Target, prefoldin subunit alpha from Parvarchaeum acidophilus: MEIDEEKLSNQLMEIEYIRRELENYVNALNSLQATQDNIARALDGLSGLKSNNDILIPYAQDIFIKGMIKEVDTALVGIGSGIFKSFSFKELKDKLEKDFSEVSENINSIASTIQSLQERGAKLEEEANKLYESYQSSLR

Starting antibody Fv, with heavy (HC) and light (LC) chains each numbered sequentially: VH: EVQLVQSGRGLVRPGGSLRLSCAASGFTFGLYSMSWVRQGPGMGLEWVSTISGSGDKTYYVDSVKGRFTISRDNSKDTLFLHMTSLRAEDTAVYYCAKNRSVFGIINTLDSWGQGTLVTVSS VL: DIVMTQSPSTLSASVGDRVTITCRASQSILFALAWYQQKPGKAPKLLMYKASTLHTGVPSRFSGSGSGTEFTLTISSLQTDDFATYYCQKALGYPITFGPGTKVEIK

Predicted starting complex, target first:
């Protein structure tokens, strides 16, 4: 009786821990998927950049001015801490493809962890339901 | 921000049928169990039904078993309650609610819809 | 089925008062108790879960205690926003069961 109640209480606490971990990993997964989508769009856009193309330059909120791409040979890329580095478009494509691959690996790892937590939590939930039903019966 | 937006009011005769809907946003809908809770005029809260995140498990209060069916469409982030053989005592405001937990052993309802008035009268 | 009861059913109080509401379960529900606040014409709002854990955004004047079969909700200094009906809820297993409610009114 006393041991069964303590076991049920411990299982409920572990299920709450798993719930919290799942929420954290799902949020991380959503963030990484958004990052991956941004990289995919950047890669797709590189092939469309051409010299003398008209572009819209953001000037202020909801205000654009017209510009033109003069030459398409390098880009300034943020590398962290507010520092920018010049990349050739080939170097930029290689960097974006590497970044895409790294993000994809992290997504797969997090998805695997989410699955493992769901399986562990579902097993604990089943065990806790059986123990609770037994506990209720013994109190009658 | 979690939001649960419910269908409008329903008026139906005894023995009739009605389907309530609840559109969810702001969370990963398919992970969480969802519940319906009703409140009769001047009455307290009464749990009606719960469905698991995947939809594979459903639970009902005894008074609605065989008459009400809870379901969900996770591709549209929508919860449903199909009510048949309606009785006068089913008259209530029906709330959809989100469970705080992915798992159904602890059922704490951390977000609620605005409520749908269902009136069953001749 | 586990029956949930609350006392008092109605409580008259003034701003600044300390208010205590009691919830009892007919059988042990361990720590699996939730408290909800409901104002007329509005959906309930979660105040507390696991008997004593404050839900996000709930003012610290609310506190909860108890386990097993007896639980309390305390408002340390009642504010005008706190005049409402309060429900406890058995959160462990099925069926999900609410207490009958405690209405906190202006004295």
């Amino acid at each position: 009786m006393e041991i069964d109640e303590e076991k049920l209480s411990n299982q409920l606490m572990e299920i709450e821990y798993i719930r919290r971990e799942l929420e954290n990993y799902v949020n991380a997964l959503n963030s990484l998927q958004a990052t991956q989508d941004n990289i995919a769009r950047a890669l797709d856009g590189l092939s469309g950049l051409k010299s003398n193309n008209d572009i819209l330059i953001p000037y202020a909120q909801d205000i654009f001015i017209k510009g033109m791409i003069k030459e398409v040979d390098t880009a300034l890329v943020g590398i962290g801490s507010g520092i920018f580095k010049s990349f050739s478009f080939k170097e930029l494509k290689d960097k974006l493809e590497k970044d895409f691959s790294e993000v994809s690996e992290n997504i797969n790892s997090i998805a695997s962890t989410i699955q493992s937590l769901q399986e562990r939590g579902a097993k604990l939930e089943e065990e806790a339901n059986k123990l609770y039903e037994s506990y209720q019966s013994s109190l009658r | 921000e979690v939001q649960l937006v419910q269908s409008g009011r329903g008026l139906v005769r005894p023995g009739g049928s009605l389907r309530l809907s609840c559109a969810a946003s702001g969370f990963t809908f398919g992970l969480y169990s969802m519940s319906w809770v009703r409140q009769g005029p001047g009455m307290g809260l009464e749990w009606v039904s719960t469905i698991s995140g995947s939809g594979d498990k459903t639970y009902y209060v005894d008074s609605v078993k065989g008459r009400f069916t809870i379901s969900r469409d996770n591709s549209k982030d929508t919860l449903f309650l199909h009510m048949t053989s309606l009785r006068a005592e089913d008259t209530a405001v029906y709330y959809c609610a989100k469970n705080r937990s992915v798992f159904g052993i602890i059922n704490t309802l951390d977000s609620w819809g605005q409520g749908t008035l269902v009136t069953v009268s001749s | 089925d586990i029956v949930m009861t609350q006392s008092p059913s109605t409580l008259s109080a003034s701003v600044g008062d300390r208010v205590t509401i009691t919830c009892r379960a007919s059988q042990s529900i361990l720590f699996a108790l939730a408290w909800y606040q409901q104002k007329p014409g509005k959906a309930p709002k979660l105040l507390m879960y696991k008997a004593s854990t404050l839900h996000t955004g709930v003012p610290s004047r609310f506190s909860g205690s108890g386990s097993g079969t007896e639980f309390t909700l305390t408002i340390s200094s009642l504010q005008t926003d706190d005049f409402a009906t309060y429900y406890c809820q058995k959160a462990l297993g099925y069926p999900i069961t609410f207490g009958p409610g405690t209405k906190v009114e202006i004295k």

All structures and binding effects here are computed predictions, not experimental measurements.

## Variant 1

What follows from HC Phe103→Ala with LC Leu92→Asn/Gly93→Phe?

A large predicted loss. Originally, HC Phe103 lies against target Ile15, Ile18, Arg19 and Gly121, LC Leu92 meets target Leu12 and Tyr132, and LC Gly93 grazes that tyrosine. The variant cannot be placed reliably, plausibly because alanine and asparagine give up hydrophobic packing.

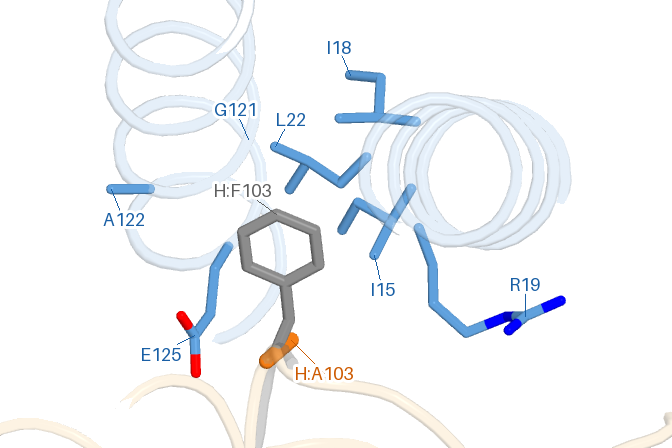
HC Phe103→Ala overlaid on the earlier pose, old side chain gray and new orange, with target residues including Ile15 and Ile18 in blue. Throughout, dashed lines are the polar contacts of just the one model drawn; only those that persist from model to model count as bonds in the text.

## Variant 2

How does HC Tyr32→Arg/Val102→Gly/Phe103→Ile with LC Lys50→Arg fare?

It scores far below the incumbent, with no dependable pose. HC Tyr32 donates or accepts a hydrogen bond with target Glu23 in the starting design, and HC Val102 covers target Leu22. Glycine offers no such cover, and isoleucine may be a poor match for the space around the HC Phe103 ring.

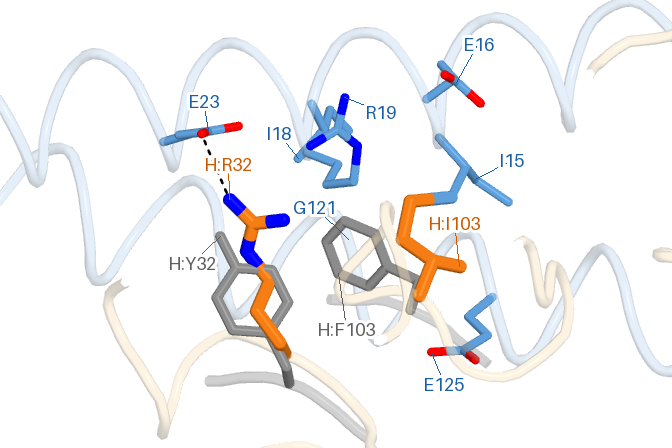
HC Tyr32→Arg/Phe103→Ile near target Ile15, Ile18 and Glu23.

## Variant 3

Does HC Leu31→Phe/Ile105→Trp with LC Ser28→Gly/Gly93→Ser help or hurt?

It is expected to hurt badly. HC Ile105 sits among target Leu12, Ile15, Glu125, Ala128 and Asn129, where tryptophan may be too bulky. Glycine also removes the LC Ser28 side chain from beside target Tyr135. The new arrangement is uncertain.

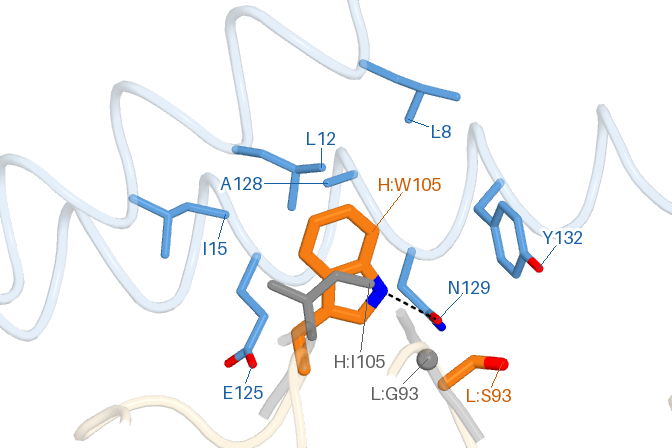
HC Ile105→Trp and LC Gly93→Ser with target Leu12, Ala128 and Tyr132.

## Variant 4

What about HC Phe103→Arg with LC Ser28→Leu/Leu92→Trp?

The predicted loss is large, and no convincing complex emerges. Arginine would bring charge beside target Ile15 and Ile18, while the bigger LC side chains could crowd target Tyr132 and Tyr135.

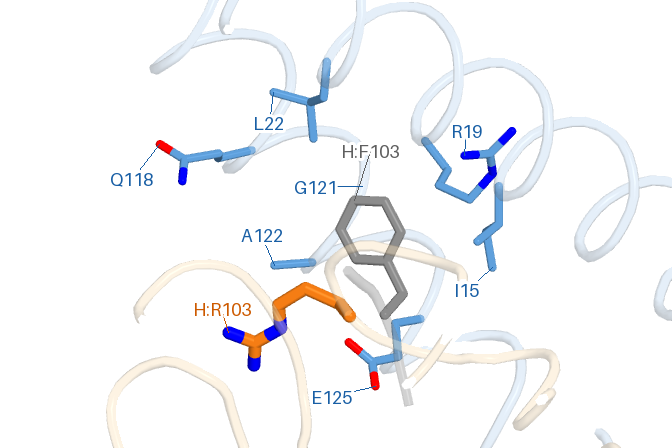
HC Phe103→Arg overlaid on the earlier pose, near target Ile15, Leu22 and Glu125.

## Variant 5

Where does HC Phe103→Ala/Ile106→Thr with LC Leu30→Ile land?

Far below the incumbent, still the starting design. There, HC Ile106 rests on target Leu12, and LC Leu30 on target Glu5 and Leu8. The new contacts are unresolved, but reduced nonpolar surface is a likely cost.

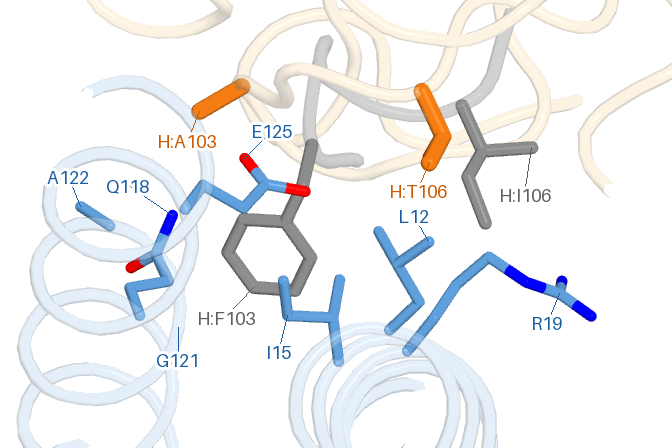
HC Phe103→Ala/Ile106→Thr beside target Leu12, Ile15 and Gly121.

## Variant 6

What comes of HC Gly30→Ser/Arg100→Ser with LC Ala32→Glu/Leu92→Ile?

A predicted gain, making this the incumbent. HC Arg100 forms a salt bridge with target Glu16 but also sits near target Arg19; serine gives up the bridge and may relieve repulsion. LC Ile92 keeps target Tyr132 but leaves target Leu12, which LC Glu32 now brushes. HC Ser30 makes no steady contact.

Elsewhere, LC Ser28 gains hydrogen bonds to target Tyr135 and Gln136. No single replacement can take the credit.

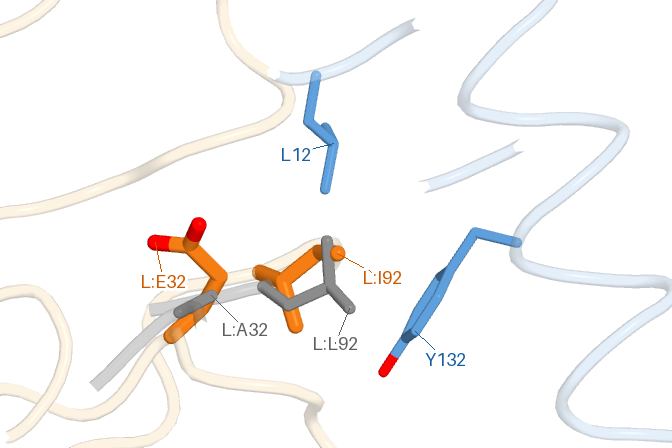
LC Ala32→Glu/Leu92→Ile with target Leu12 and Tyr132.

## Variant 7

How does HC Leu31→Tyr/Asn99→His/Val102→Glu compare?

It scores above the incumbent and is carried forward. HC Glu102 trades valine's packing against target Arg19 and Leu22 for packing and a hydrogen bond with target Gln118, whose amide suits a carboxylate. HC Tyr31 retains target Val26, and HC His99 has no steady partner. The new bond may help offset the one lost between HC Tyr32 and target Glu23.

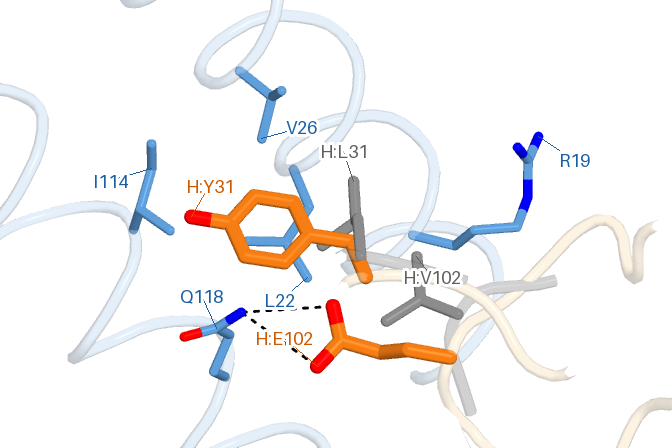
HC Leu31→Tyr/Val102→Glu near target Leu22, Val26 and Gln118.

## Variant 8

What does HC Ser100→Asn/Ser101→Asp/Glu102→Leu with LC Ser28→Thr do?

It brings a large predicted loss and an unsettled pose. Leucine cannot reproduce the HC Glu102 side-chain bond to target Gln118, and threonine's extra methyl may disturb the fit at target Tyr135. Any attraction between HC Asp101 and target Arg19 appears insufficient.

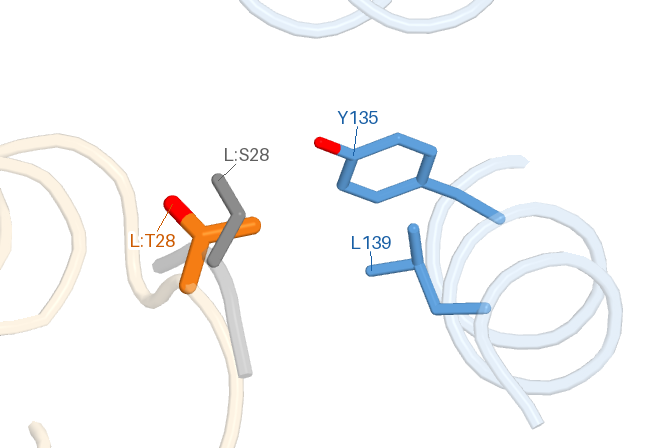
LC Ser28→Thr beside target Tyr135 and Leu139.

## Variant 9

Is HC Ser101→Glu/Gly104→His with LC Phe31→Asn a gain or a loss?

A steep predicted loss. HC Ser101 leans on target Arg19, and the HC Gly104 backbone hydrogen-bonds to target Glu125. Histidine may obstruct that close approach, though there is no trustworthy pose to check.

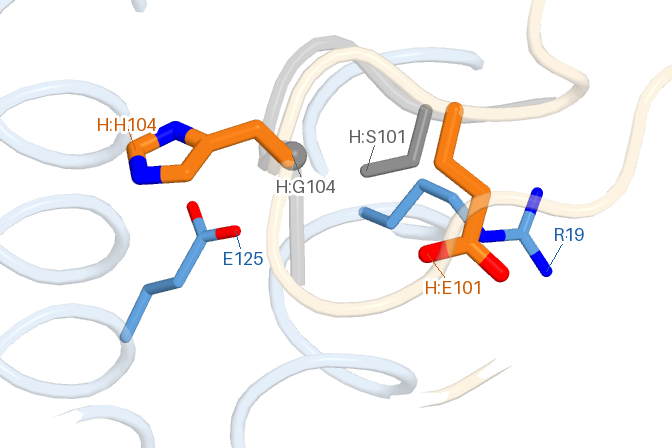
HC Ser101→Glu/Gly104→His with target Arg19 and Glu125.

## Variant 10

What happens with LC Ser28→Thr/Tyr49→Ile/Lys90→Tyr?

The set is expected to hurt greatly. In the incumbent, LC Tyr49 skims target Glu16, Arg19 and Arg20, and LC Lys90 grazes target Tyr132. These light contacts explain little; disturbing the LC Ser28 hydrogen bonds is one possibility, but the variant's placement is unclear.

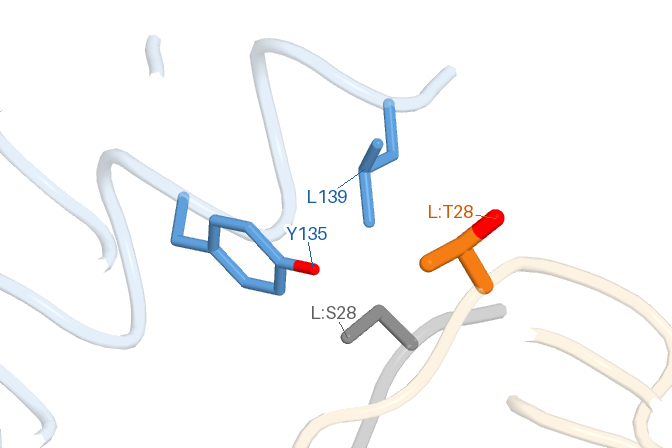
LC Ser28→Thr near target Tyr135 and Leu139.

## Variant 11

What about HC Gly53→Lys with LC Phe31→Asp/Ile96→Leu?

This is expected to help, and becomes the incumbent. LC Phe31 covers target Ser9, Leu12 and Met13, whereas aspartate makes no lasting contact. HC Lys53 just reaches target Gln118, and LC Leu96 stays off the target. New packing of HC Ile105 against target Tyr132, HC Phe103 against target Glu125 and LC Glu32 against target Leu12 may compensate, though the contacts do not clearly explain the gain.

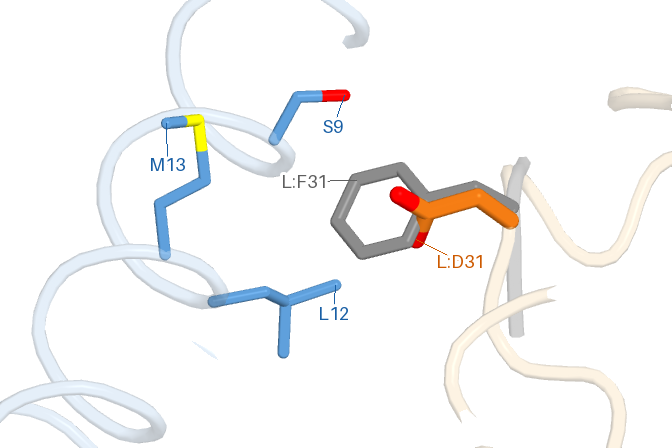
LC Phe31→Asp with target Ser9, Leu12 and Met13.

## Variant 12

How does HC Tyr31→Ala with LC Leu30→Val/Gly93→Ser fare?

It scores far below the incumbent and lacks a reliable pose. HC Tyr31 spans target Val26 and Ile114, while LC Leu30 reaches target Glu5, Leu8 and Tyr135. Smaller side chains probably fall short of both patches.

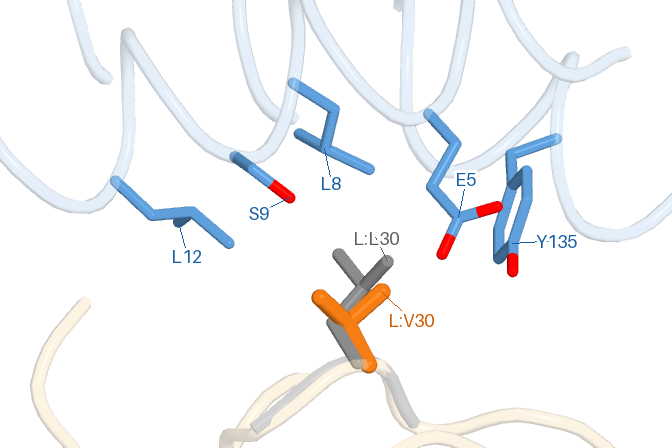
LC Leu30→Val overlaid on the earlier pose, near target Glu5, Leu8 and Tyr135.

## Variant 13

What results from HC Tyr31→Leu/Lys53→Pro/Asn107→Val with LC Ile92→Leu?

A large predicted loss. HC Leu31 holds target Val26 but loses target Ile114, and neither HC Pro53 nor HC Val107 makes steady contact. LC Leu92 regains target Leu12 as LC Glu32 loses it, and HC Ile105 leaves target Tyr132. These shifts seem modest for the outcome, so altered loop shape may contribute.

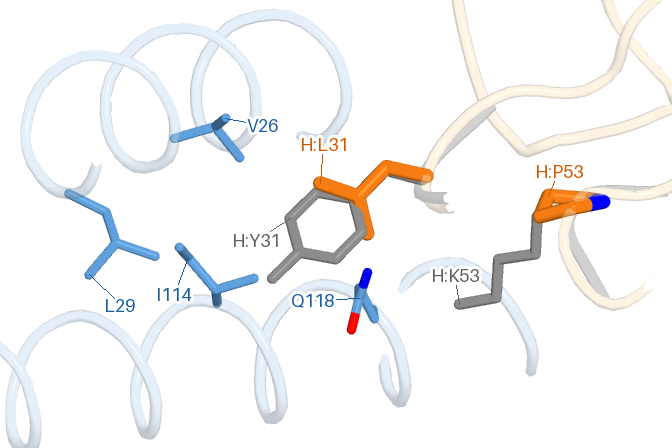
HC Tyr31→Leu/Lys53→Pro near target Val26, Ile114 and Gln118.

## Variant 14

Does HC Thr28→Val/Ser101→Thr/Ile105→Ser with LC Tyr49→Phe help or hurt?

It is expected to hurt severely. In the incumbent, HC Thr28 hydrogen-bonds to target Asn30, and framework LC Tyr49 to target Glu16, Arg19 and Arg20. Valine and phenylalanine lack their hydroxyls, and serine probably underfills the HC Ile105 site. No clear pose remains.

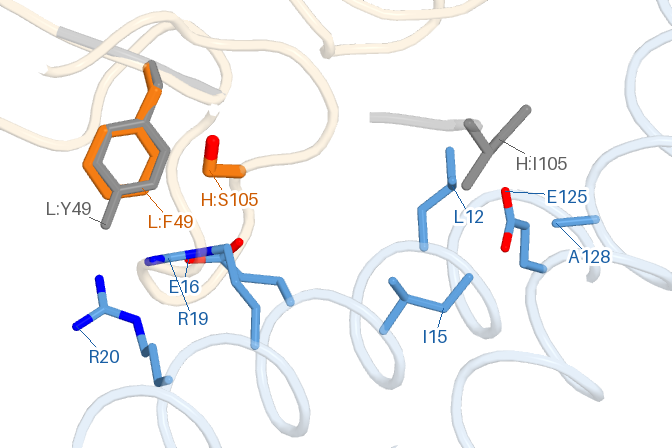
HC Ile105→Ser and LC Tyr49→Phe overlaid on the earlier pose, with target Leu12, Glu16, Arg19 and Arg20.

## What the predictions favor

Variant 11, which also carries the replacements of variants 6 and 7, is best overall and scores far above the start: VH: EVQLVQSGRGLVRPGGSLRLSCAASGFTFSYYSMSWVRQGPGMGLEWVSTISKSGDKTYYVDSVKGRFTISRDNSKDTLFLHMTSLRAEDTAVYYCAKHSSEFGIINTLDSWGQGTLVTVSS VL: DIVMTQSPSTLSASVGDRVTITCRASQSILDELAWYQQKPGKAPKLLMYKASTLHTGVPSRFSGSGSGTEFTLTISSLQTDDFATYYCQKAIGYPLTFGPGTKVEIK

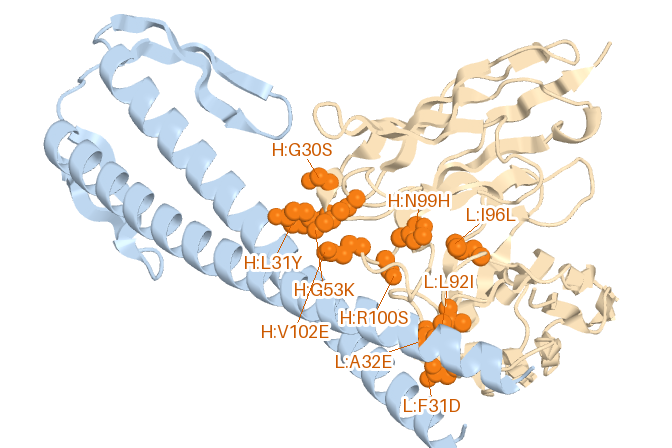
The final complex, target pale blue and binder pale orange, with side chains that differ from the start as orange spheres.

The predictions favor a hydrophobic HC loop against the target's helices: aromatic Phe103, compact Gly104, and aliphatic Ile105 and Ile106. Around it, they favor HC Tyr31 across target Val26 and Ile114, LC Leu30 by target Leu8, and LC Ile92 on target Tyr132. Preferred polar partners are HC Glu102 for target Gln118 and the hydroxyl-bearing HC Thr28, LC Ser28 and LC Tyr49, with small, neutral HC residues near target Arg19.

They disfavor sets that replace HC Phe103, resize HC Ile105, shorten the surrounding packing residues or strip those hydroxyls, while the LC Phe31 ring appears dispensable. Because every variant combines replacements, each positional preference remains an inference.